An arginine near the end of the target chain sat at the heart of this site, within reach of both chains of an antibody Fv. The target was a nucleotidyltransferase family protein from Bacteroidota. Every structure and binding effect here was predicted by computer, and none was measured in a laboratory.

The target sequence: MTKTEIVSIIADYLSKQPVEWVGVFGSFARNEMRLDSDIDVAVQFKEGAKVSLLDYVRYKQELEELLGKKVDLVSYKYLRPRLKSYIDEDLQIIFRKAA

The starting antibody: VH: EVQLVESGGGLIQPGGSLRLSCVVSGFTVSDYAMSWIRQAPGKGLEWVSVIYLSGDIYYADSVKGRFTISRDSSQNTLYLQMNSLRAEDTAVYYCARGFPGNTAWGQGTLVTVSS VL: DIQMTQSPSPLSASVGDRVTITCQASQDISTYLNWYQQKPGKAPKLLIHDASSLKAGVPSRFSGSGSGTDFTFTISSLQPEDIATYYCQQVRHDPDTFGGGTKVEIK

Here is the predicted structure of the unmutated complex.
């Protein structure tokens, strides 16, 4: 499965959820994936979106099922500023929803 | 090393066409959101267009229907096809990488639209 | 379109001064705001995104704050190399509009 195919699957799935934008980062974004590497996905949820812990786990599990790979799904909104700066070095935005 | 190099600017009459190119290195053009941003002489920055990894494309209202953004991964190049040029399109045109912030920019290419 | 109003412009200050630039959006943009530095004859450089997130490699004397409609960019101790024009940009809604810019000069 190519990076383009993986990105398309992530976009198709997460565009149906209450997100403002979605990106990928880490070794996947840098094209440095090992066979056992997780796909690192950052999401920004819409202001006021009600995303429960169960929703979060479901998104992760459903993406893993579609991709056949482990997914590390992070909510960008809740990252500490230092971690945001770290992720931003590699961050590749898949899409932004229209307003 | 990340680099973006614009080319294709020049002097053109109103109603004319130009195609701008932005050759990128240090990354693959389709791996990032890519934007065109322009700056009229002595003026501020104006967003023009963006293409996302998904292929979704957006334009500023001032250029819709006249400008077309595209990319070619085999040449690692971002393009801006500019048709029906007007005097108010006179600017330095920058290509830039990223969203929500433009993390890397080219040096710009000057487009002058004058009769 | 979302209007972005920057002030002051221009701004003169001495080396070592605390410099504050404000940016006001015509409608709520949450934290979807960037700050750029542009030196004469050069392309803009991203300093801060998401209102307060400093880009890697940017000196810590630069900072940003705010949410909603009112945003502040601060240089804690102005250095000679900080002479530039500074722009805010909202990225909540198309088009991603920029402020008019603030030219910072040293007295």
């Amino acid at each position: 499965m190519t990076k383009t195919e993986i990105v398309s699957i992530i976009a198709d799935y997460l565009s149906k959820q209450p997100v403002e934008w979605v990106g990928v980062f880490g070794s996947f974004a840098r094209n440095e994936m090992r066979l056992d590497s997780d796909i690192d996905v950052a999401v920004q949820f819409k202001e006021g979106a009600k995303v429960s812990l169960l929703d979060y786990v479901r998104y992760k599990q459903e993406l893993e099922e579609l991709l056949g790979k482990k997914v590390d799904l992070v909510s960008y909104k809740y990252l500490r500023p230092r971690l945001k700066s770290y992720i931003d070095e590699d961050l590749q935005i898949i899409f932004r929803k229209a307003a | 090393e990340v680099q973006l190099v614009e080319s294709g600017g020049g002097l053109i009459q109103p109603g004319g066409s130009l195609r701008l190119s932005c050759v990128v290195s240090g990354f693959t053009v389709s791996d990032y959101a890519m934007s065109w941003i322009r700056q009229a002489p002595g003026k501020g920055l104006e967003w023009v267009s963006v293409i996302y990894l998904s292929g979704d494309i957006y334009y500023a209202d001032s250029v819709k229907g006249r400008f077309t953004i595209s990319r070619d991964s085999s040449q690692n190049t971002l393009y801006l096809q500019m048709n029906s040029l007007r005097a108010e399109d006179t600017a330095v045109y920058y290509c830039a990488r990223g969203f929500p912030g433009n993390t890397a920019w080219g040096q710009g290419t000057l487009v002058t639209v004058s009769s | 379109d979302i209007q972005m109003t920057q002030s002051p412009s221009p701004l003169s200050a001495s080396v070592g001064d605390r410099v504050t630039i404000t940016c006001q959006a015509s409608q709520d943009i949450s934290t979807y705001l960037n700050w750029y530095q542009q030196k004469p004859g050069k392309a803009p450089k991203l300093l801060i995104h998401d209102a307060s997130s400093l880009k890697a490699g940017v000196p810590s004397r630069f900072s940003g704050s705010g949410s909603g409609t009112d945003f502040t960019f601060t240089i804690s101790s102005l250095q000679p190399e900080d002479i530039a024009t500074y722009y805010c940009q909202q990225v909540r809604h198309d088009p991603d509009t920029f402020g008019g810019g603030t030219k910072v000069e040293i007295k």

Numbering ran sequentially along each chain. HC and LC mark the antibody's heavy and light chains, and residues without either label belong to the target. That arginine was Arg96, on a strand that also carried Ile93, Ile94 and Phe95. Each mutant was built on the best design so far, the template, and compared with it.

We began with lysine in place of HC Leu53, a CDR-H2 residue nestled against Val7, Gln92, Ile93 and Ile94. Predicted binding was far weaker. No reliable pose emerged, probably because this largely greasy patch offered a charge no partner.

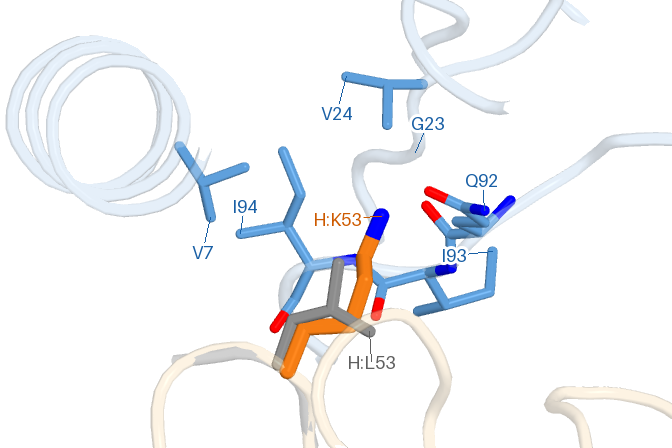
Lysine in place of HC Leu53, laid on the template's pose near Val7, Ile93 and Ile94, with the old side chain gray, the new orange and target residues blue. Here and below, any dashes link polar atoms that lie close in one sampled model; the description keeps to bonds found in a majority of the models.

The next mutant had threonine in place of HC Asp31, which paired with Lys3 and hydrogen-bonded to Asn31, and alanine in place of LC Val91, whose backbone bonded to Arg96. The calculation strongly disfavored it and left its position uncertain. Losing the salt bridge may have hurt, but neither edit was tested alone.

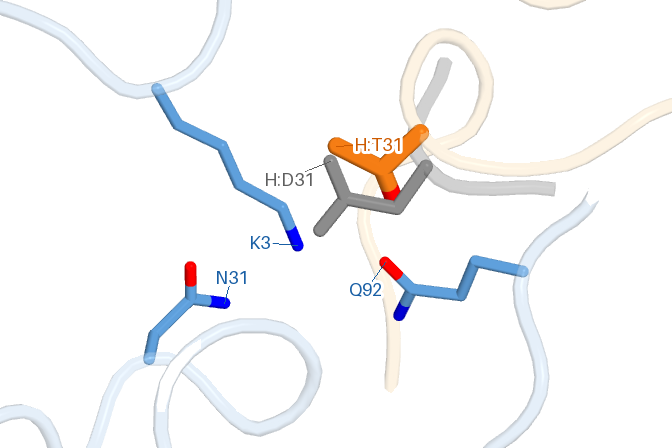
Threonine in place of HC Asp31, laid on the template's pose near Lys3 and Asn31.

Then came arginine in place of HC Leu53, on the greasy patch, with glycine in place of LC Ser30, which only grazed Glu47. Computed binding went down sharply. The complex could not be modelled with confidence, echoing the lysine result, though the glycine may have contributed.

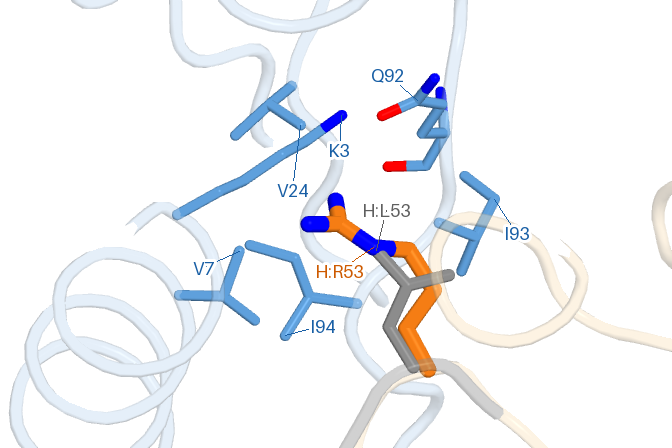
Arginine in place of HC Leu53, laid on the template's pose near Val7, Ile93 and Ile94.

Glycine in place of HC Leu53 was combined with aspartate in place of LC Val91, the backbone partner of Arg96. This was a large predicted loss, without a dependable pose. Glycine left nothing to cover Val7 and the isoleucines, and aspartate added a charge, so either could have been responsible.

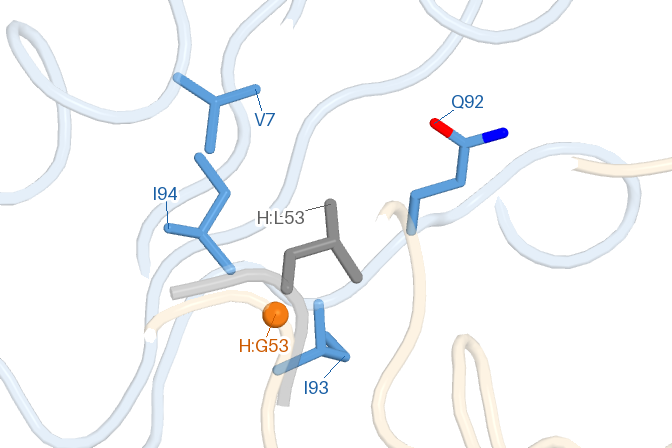
Glycine in place of HC Leu53, laid on the template's pose near Val7, Gln92, Ile93 and Ile94.

Glycine in place of HC Leu53 appeared again, now with threonine in place of HC Phe99, whose CDR-H3 ring lay against Trp21, Ile93 and Arg96. The mutant was predicted to bind much worse. It found no settled position, plausibly because both edits stripped hydrophobic surface from around Ile93.

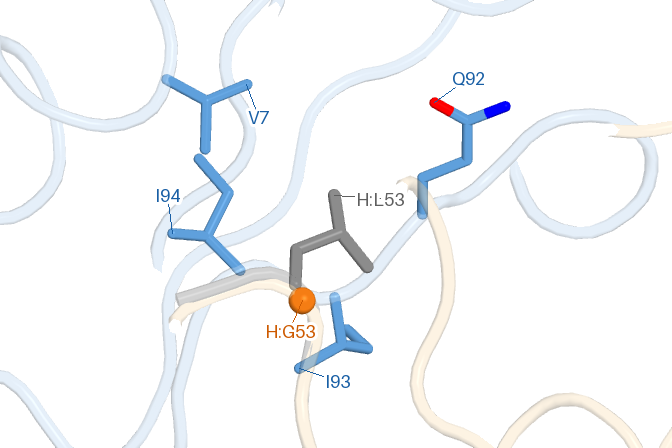
Glycine in place of HC Leu53, laid on the template's pose beside Ile93 and Ile94.

Next was phenylalanine in place of HC Tyr32, which leaned on Gln92 from CDR-H1. Computed binding was essentially unchanged, and the template stayed. The new ring still met Gln92, suggesting that the hydroxyl had added little.

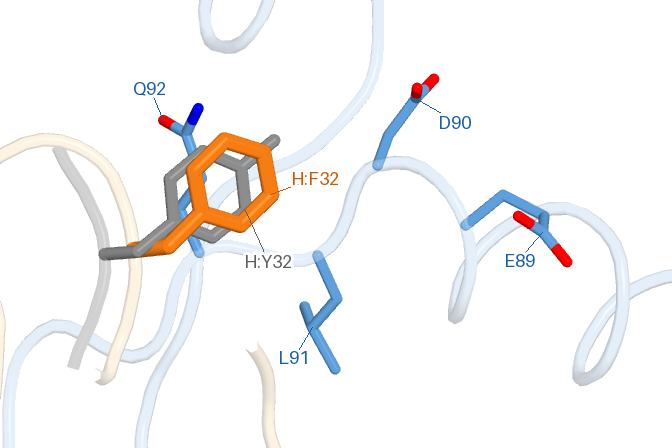
Phenylalanine in place of HC Tyr32, near Leu91 and Gln92.

The same swap in CDR-H2 put phenylalanine in place of HC Tyr52, which rested on Ile93, Phe95 and Arg96 and hydrogen-bonded to that arginine. Predicted binding fell steeply, and no trustworthy pose remained. Only the hydroxyl had gone, so its bond to Arg96 was probably important.

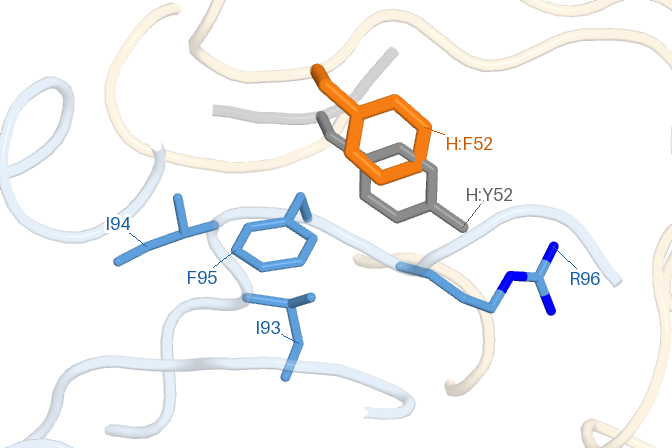
Phenylalanine in place of HC Tyr52, laid on the template's pose near Ile93, Phe95 and Arg96.

Asparagine in place of HC Phe99, the ring beside Trp21 and Ile93, came with threonine in place of LC Ser53, which just brushed Lys84. The pair was heavily disfavored by the calculation. With no clear pose to inspect, the missing ring was the likelier cause, though unproven.

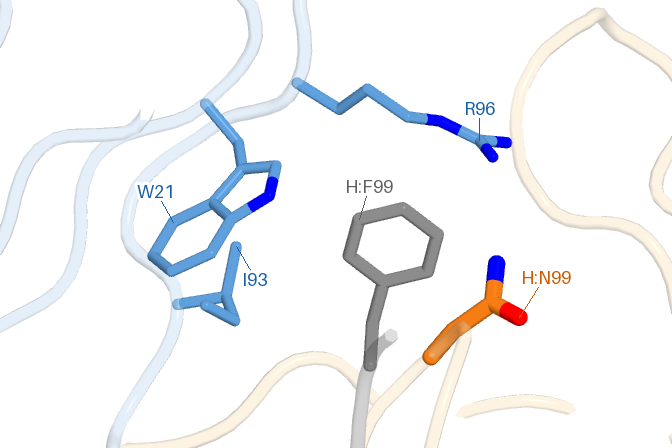
Asparagine in place of HC Phe99, laid on the template's pose near Trp21, Ile93 and Arg96.

Another mutant put tyrosine in place of HC Phe99, at that same spot, and glutamine in place of LC Asp94, which formed a salt bridge with Arg96 from CDR-L3. It was predicted to bind far better and became the template. Tyrosine kept the ring's contacts, while glutamine lay against Arg96 without a salt bridge. Perhaps nearby LC Asp96 already satisfied that charge, but the contacts did not explain the gain, and neither edit could claim it alone.

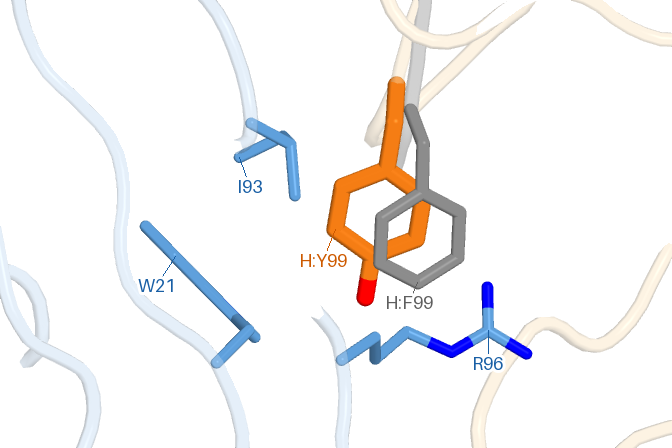
Tyrosine in place of HC Phe99, with Trp21, Ile93 and Arg96.

We then had arginine in place of LC Ser53, the CDR-L2 residue at the fringe of Lys84. Computed binding went up, and the edit was carried forward. Arginine stretched along Lys84, hydrogen-bonded to its backbone and to Ser85, and formed a salt bridge with Asp88. These contacts apparently outweighed the loss of the bridge from LC Asp50 to Lys84 and the bond from LC Tyr32 to Gln44.

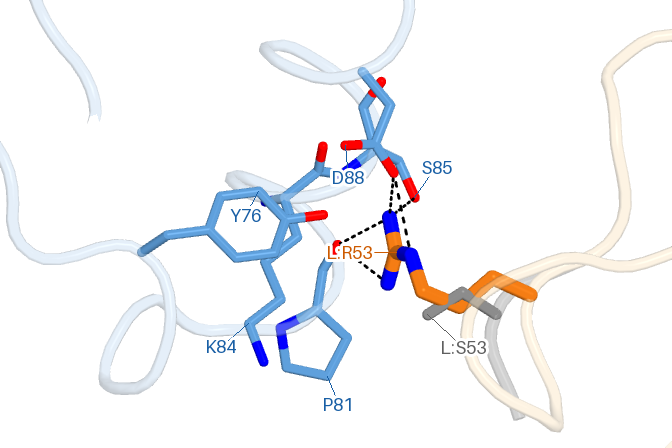
Arginine in place of LC Ser53, with Lys84, Ser85 and Asp88.

Proline in place of HC Tyr32 removed the ring that leaned on Gln92. The calculation favored this mutant, making it the template. Proline had no lasting contact with the target, but its neighbors rearranged. HC Asp31 left Asn31 and met Gln92, HC Leu53 traded packing against Gln92 and Ile93 for a backbone hydrogen bond with Ile93, and HC Tyr99 reached Glu89. The benefit was probably indirect, through loop shape or freed space.

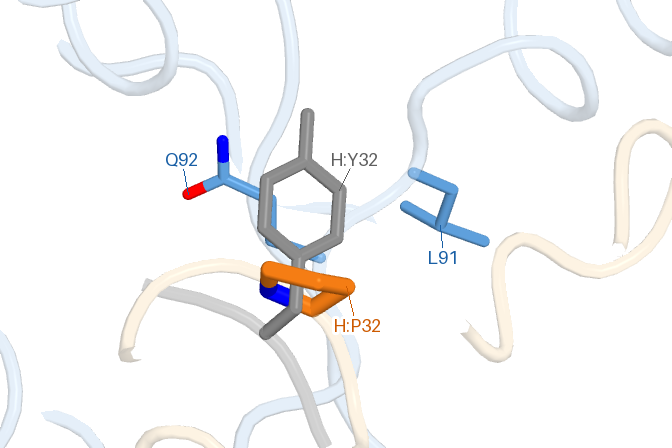
Proline in place of HC Tyr32, near Leu91 and Gln92.

Glutamate in place of HC Tyr58, which bonded to the Arg96 backbone, was paired with asparagine in place of HC Tyr99, by now lying along Glu89 through Gln92. The predicted loss was large, and the pose unresolved. Either missing ring could have mattered, and glutamate also added negative charge near an already acidic CDR-L3.

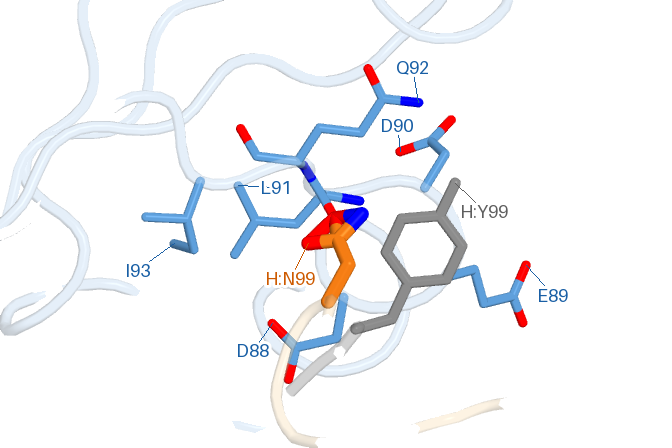
Asparagine in place of HC Tyr99, near Glu89, Asp90, Leu91 and Gln92.

Methionine in place of HC Tyr52, the partner of Arg96, came with phenylalanine in place of HC Ser54, which bonded to the Ile94 backbone. Predicted binding was much weaker, with no convincing complex. Methionine lacked tyrosine's hydroxyl, and phenylalanine may have crowded the close approach to the strand.

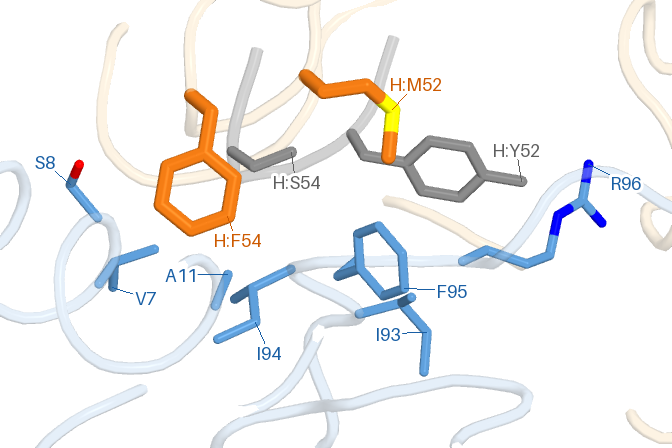
Phenylalanine in place of HC Ser54 and methionine in place of HC Tyr52, near Ile94, Phe95 and Arg96.

In CDR-L3, leucine in place of LC His93 changed a residue that touched Ala99. Computed binding dropped a long way. Leucine kept that contact and added Lys97, but HC Leu53 and HC Ser54 lost their backbone pairing with Ile93 and Ile94. The edit may have shifted the whole antibody off its alignment with the strand.

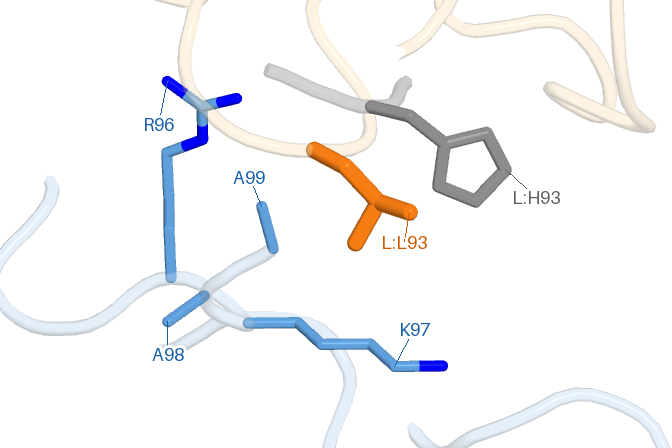
Leucine in place of LC His93, with Lys97 and Ala99.

Serine in place of LC Arg53 restored the original residue where arginine now engaged Tyr76, Lys84, Ser85 and Asp88. The calculation disfavored it by a wide margin. Serine held no steady contact, and HC Tyr99 slid from Glu89 and Asp90 back toward Trp21 and Ile93. The arginine seemed to have steadied the broader pose.

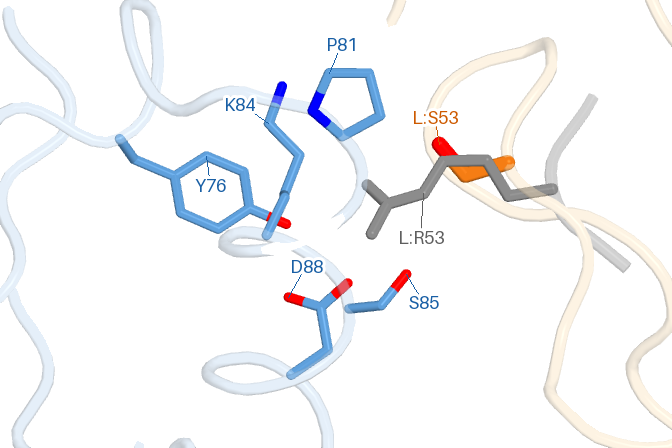
Serine in place of LC Arg53, near Tyr76, Lys84, Ser85 and Asp88.

Tryptophan in place of HC Tyr52 offered a larger ring to Ile93, Phe95 and Arg96. It was predicted to bind far worse. The ring still touched those residues, but the hydrogen bond to Arg96 vanished, along with bonds from HC Leu53 and HC Tyr58 to the strand's backbone. As with phenylalanine, an aromatic surface alone appeared insufficient.

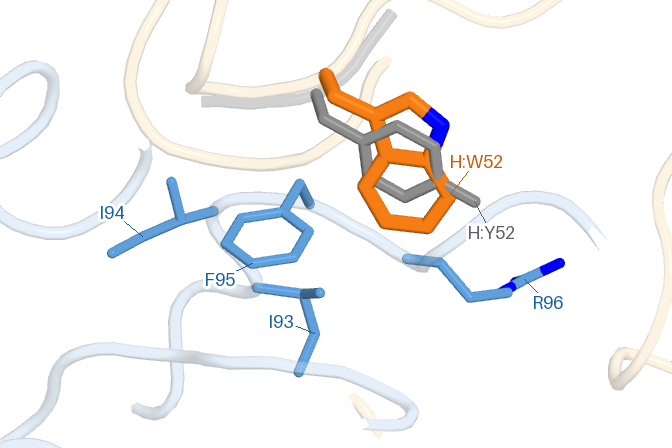
Tryptophan in place of HC Tyr52, with Ile93, Phe95 and Arg96.

The best design overall therefore carried HC Pro32, HC Tyr99, LC Arg53 and LC Gln94. Its modelled interface was confident, and its predicted binding was far stronger than at the start.

The final antibody: VH: EVQLVESGGGLIQPGGSLRLSCVVSGFTVSDPAMSWIRQAPGKGLEWVSVIYLSGDIYYADSVKGRFTISRDSSQNTLYLQMNSLRAEDTAVYYCARGYPGNTAWGQGTLVTVSS VL: DIQMTQSPSPLSASVGDRVTITCQASQDISTYLNWYQQKPGKAPKLLIHDASRLKAGVPSRFSGSGSGTDFTFTISSLQPEDIATYYCQQVRHQPDTFGGGTKVEIK

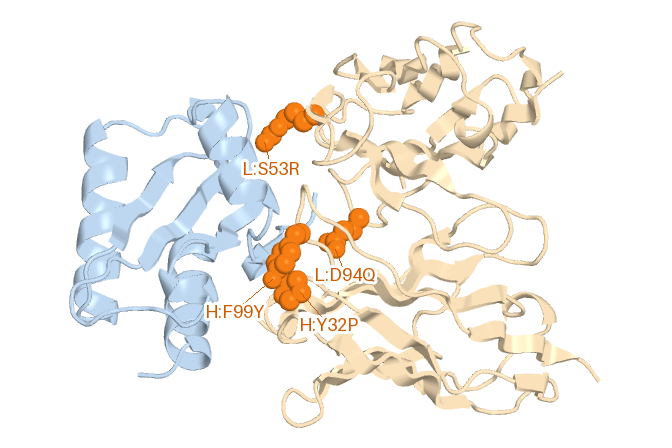
The final complex, with the target pale blue, the antibody pale orange and side chains changed from the start as orange spheres.

So what did this target want? The predictions favored a close fit along the strand from Ile93 to Arg96: hydrophobic HC Leu53 against Val7 and Ile94, small HC Ser54 beside the backbone, and HC Tyr52 with its hydroxyl available to Arg96. Around that arginine, the best design kept acidic LC Asp96 and neutral LC Gln94, the latter gained together with aromatic HC Tyr99.

At the edges, the calculations preferred long, positive LC Arg53 reaching Asp88, and compact HC Pro32, while HC Asp31 stayed paired with Lys3. They argued against charge or glycine at HC 53, losing the hydroxyl at HC 52, leucine at LC 93 and, on evidence from paired edits only, small polar residues at HC 99.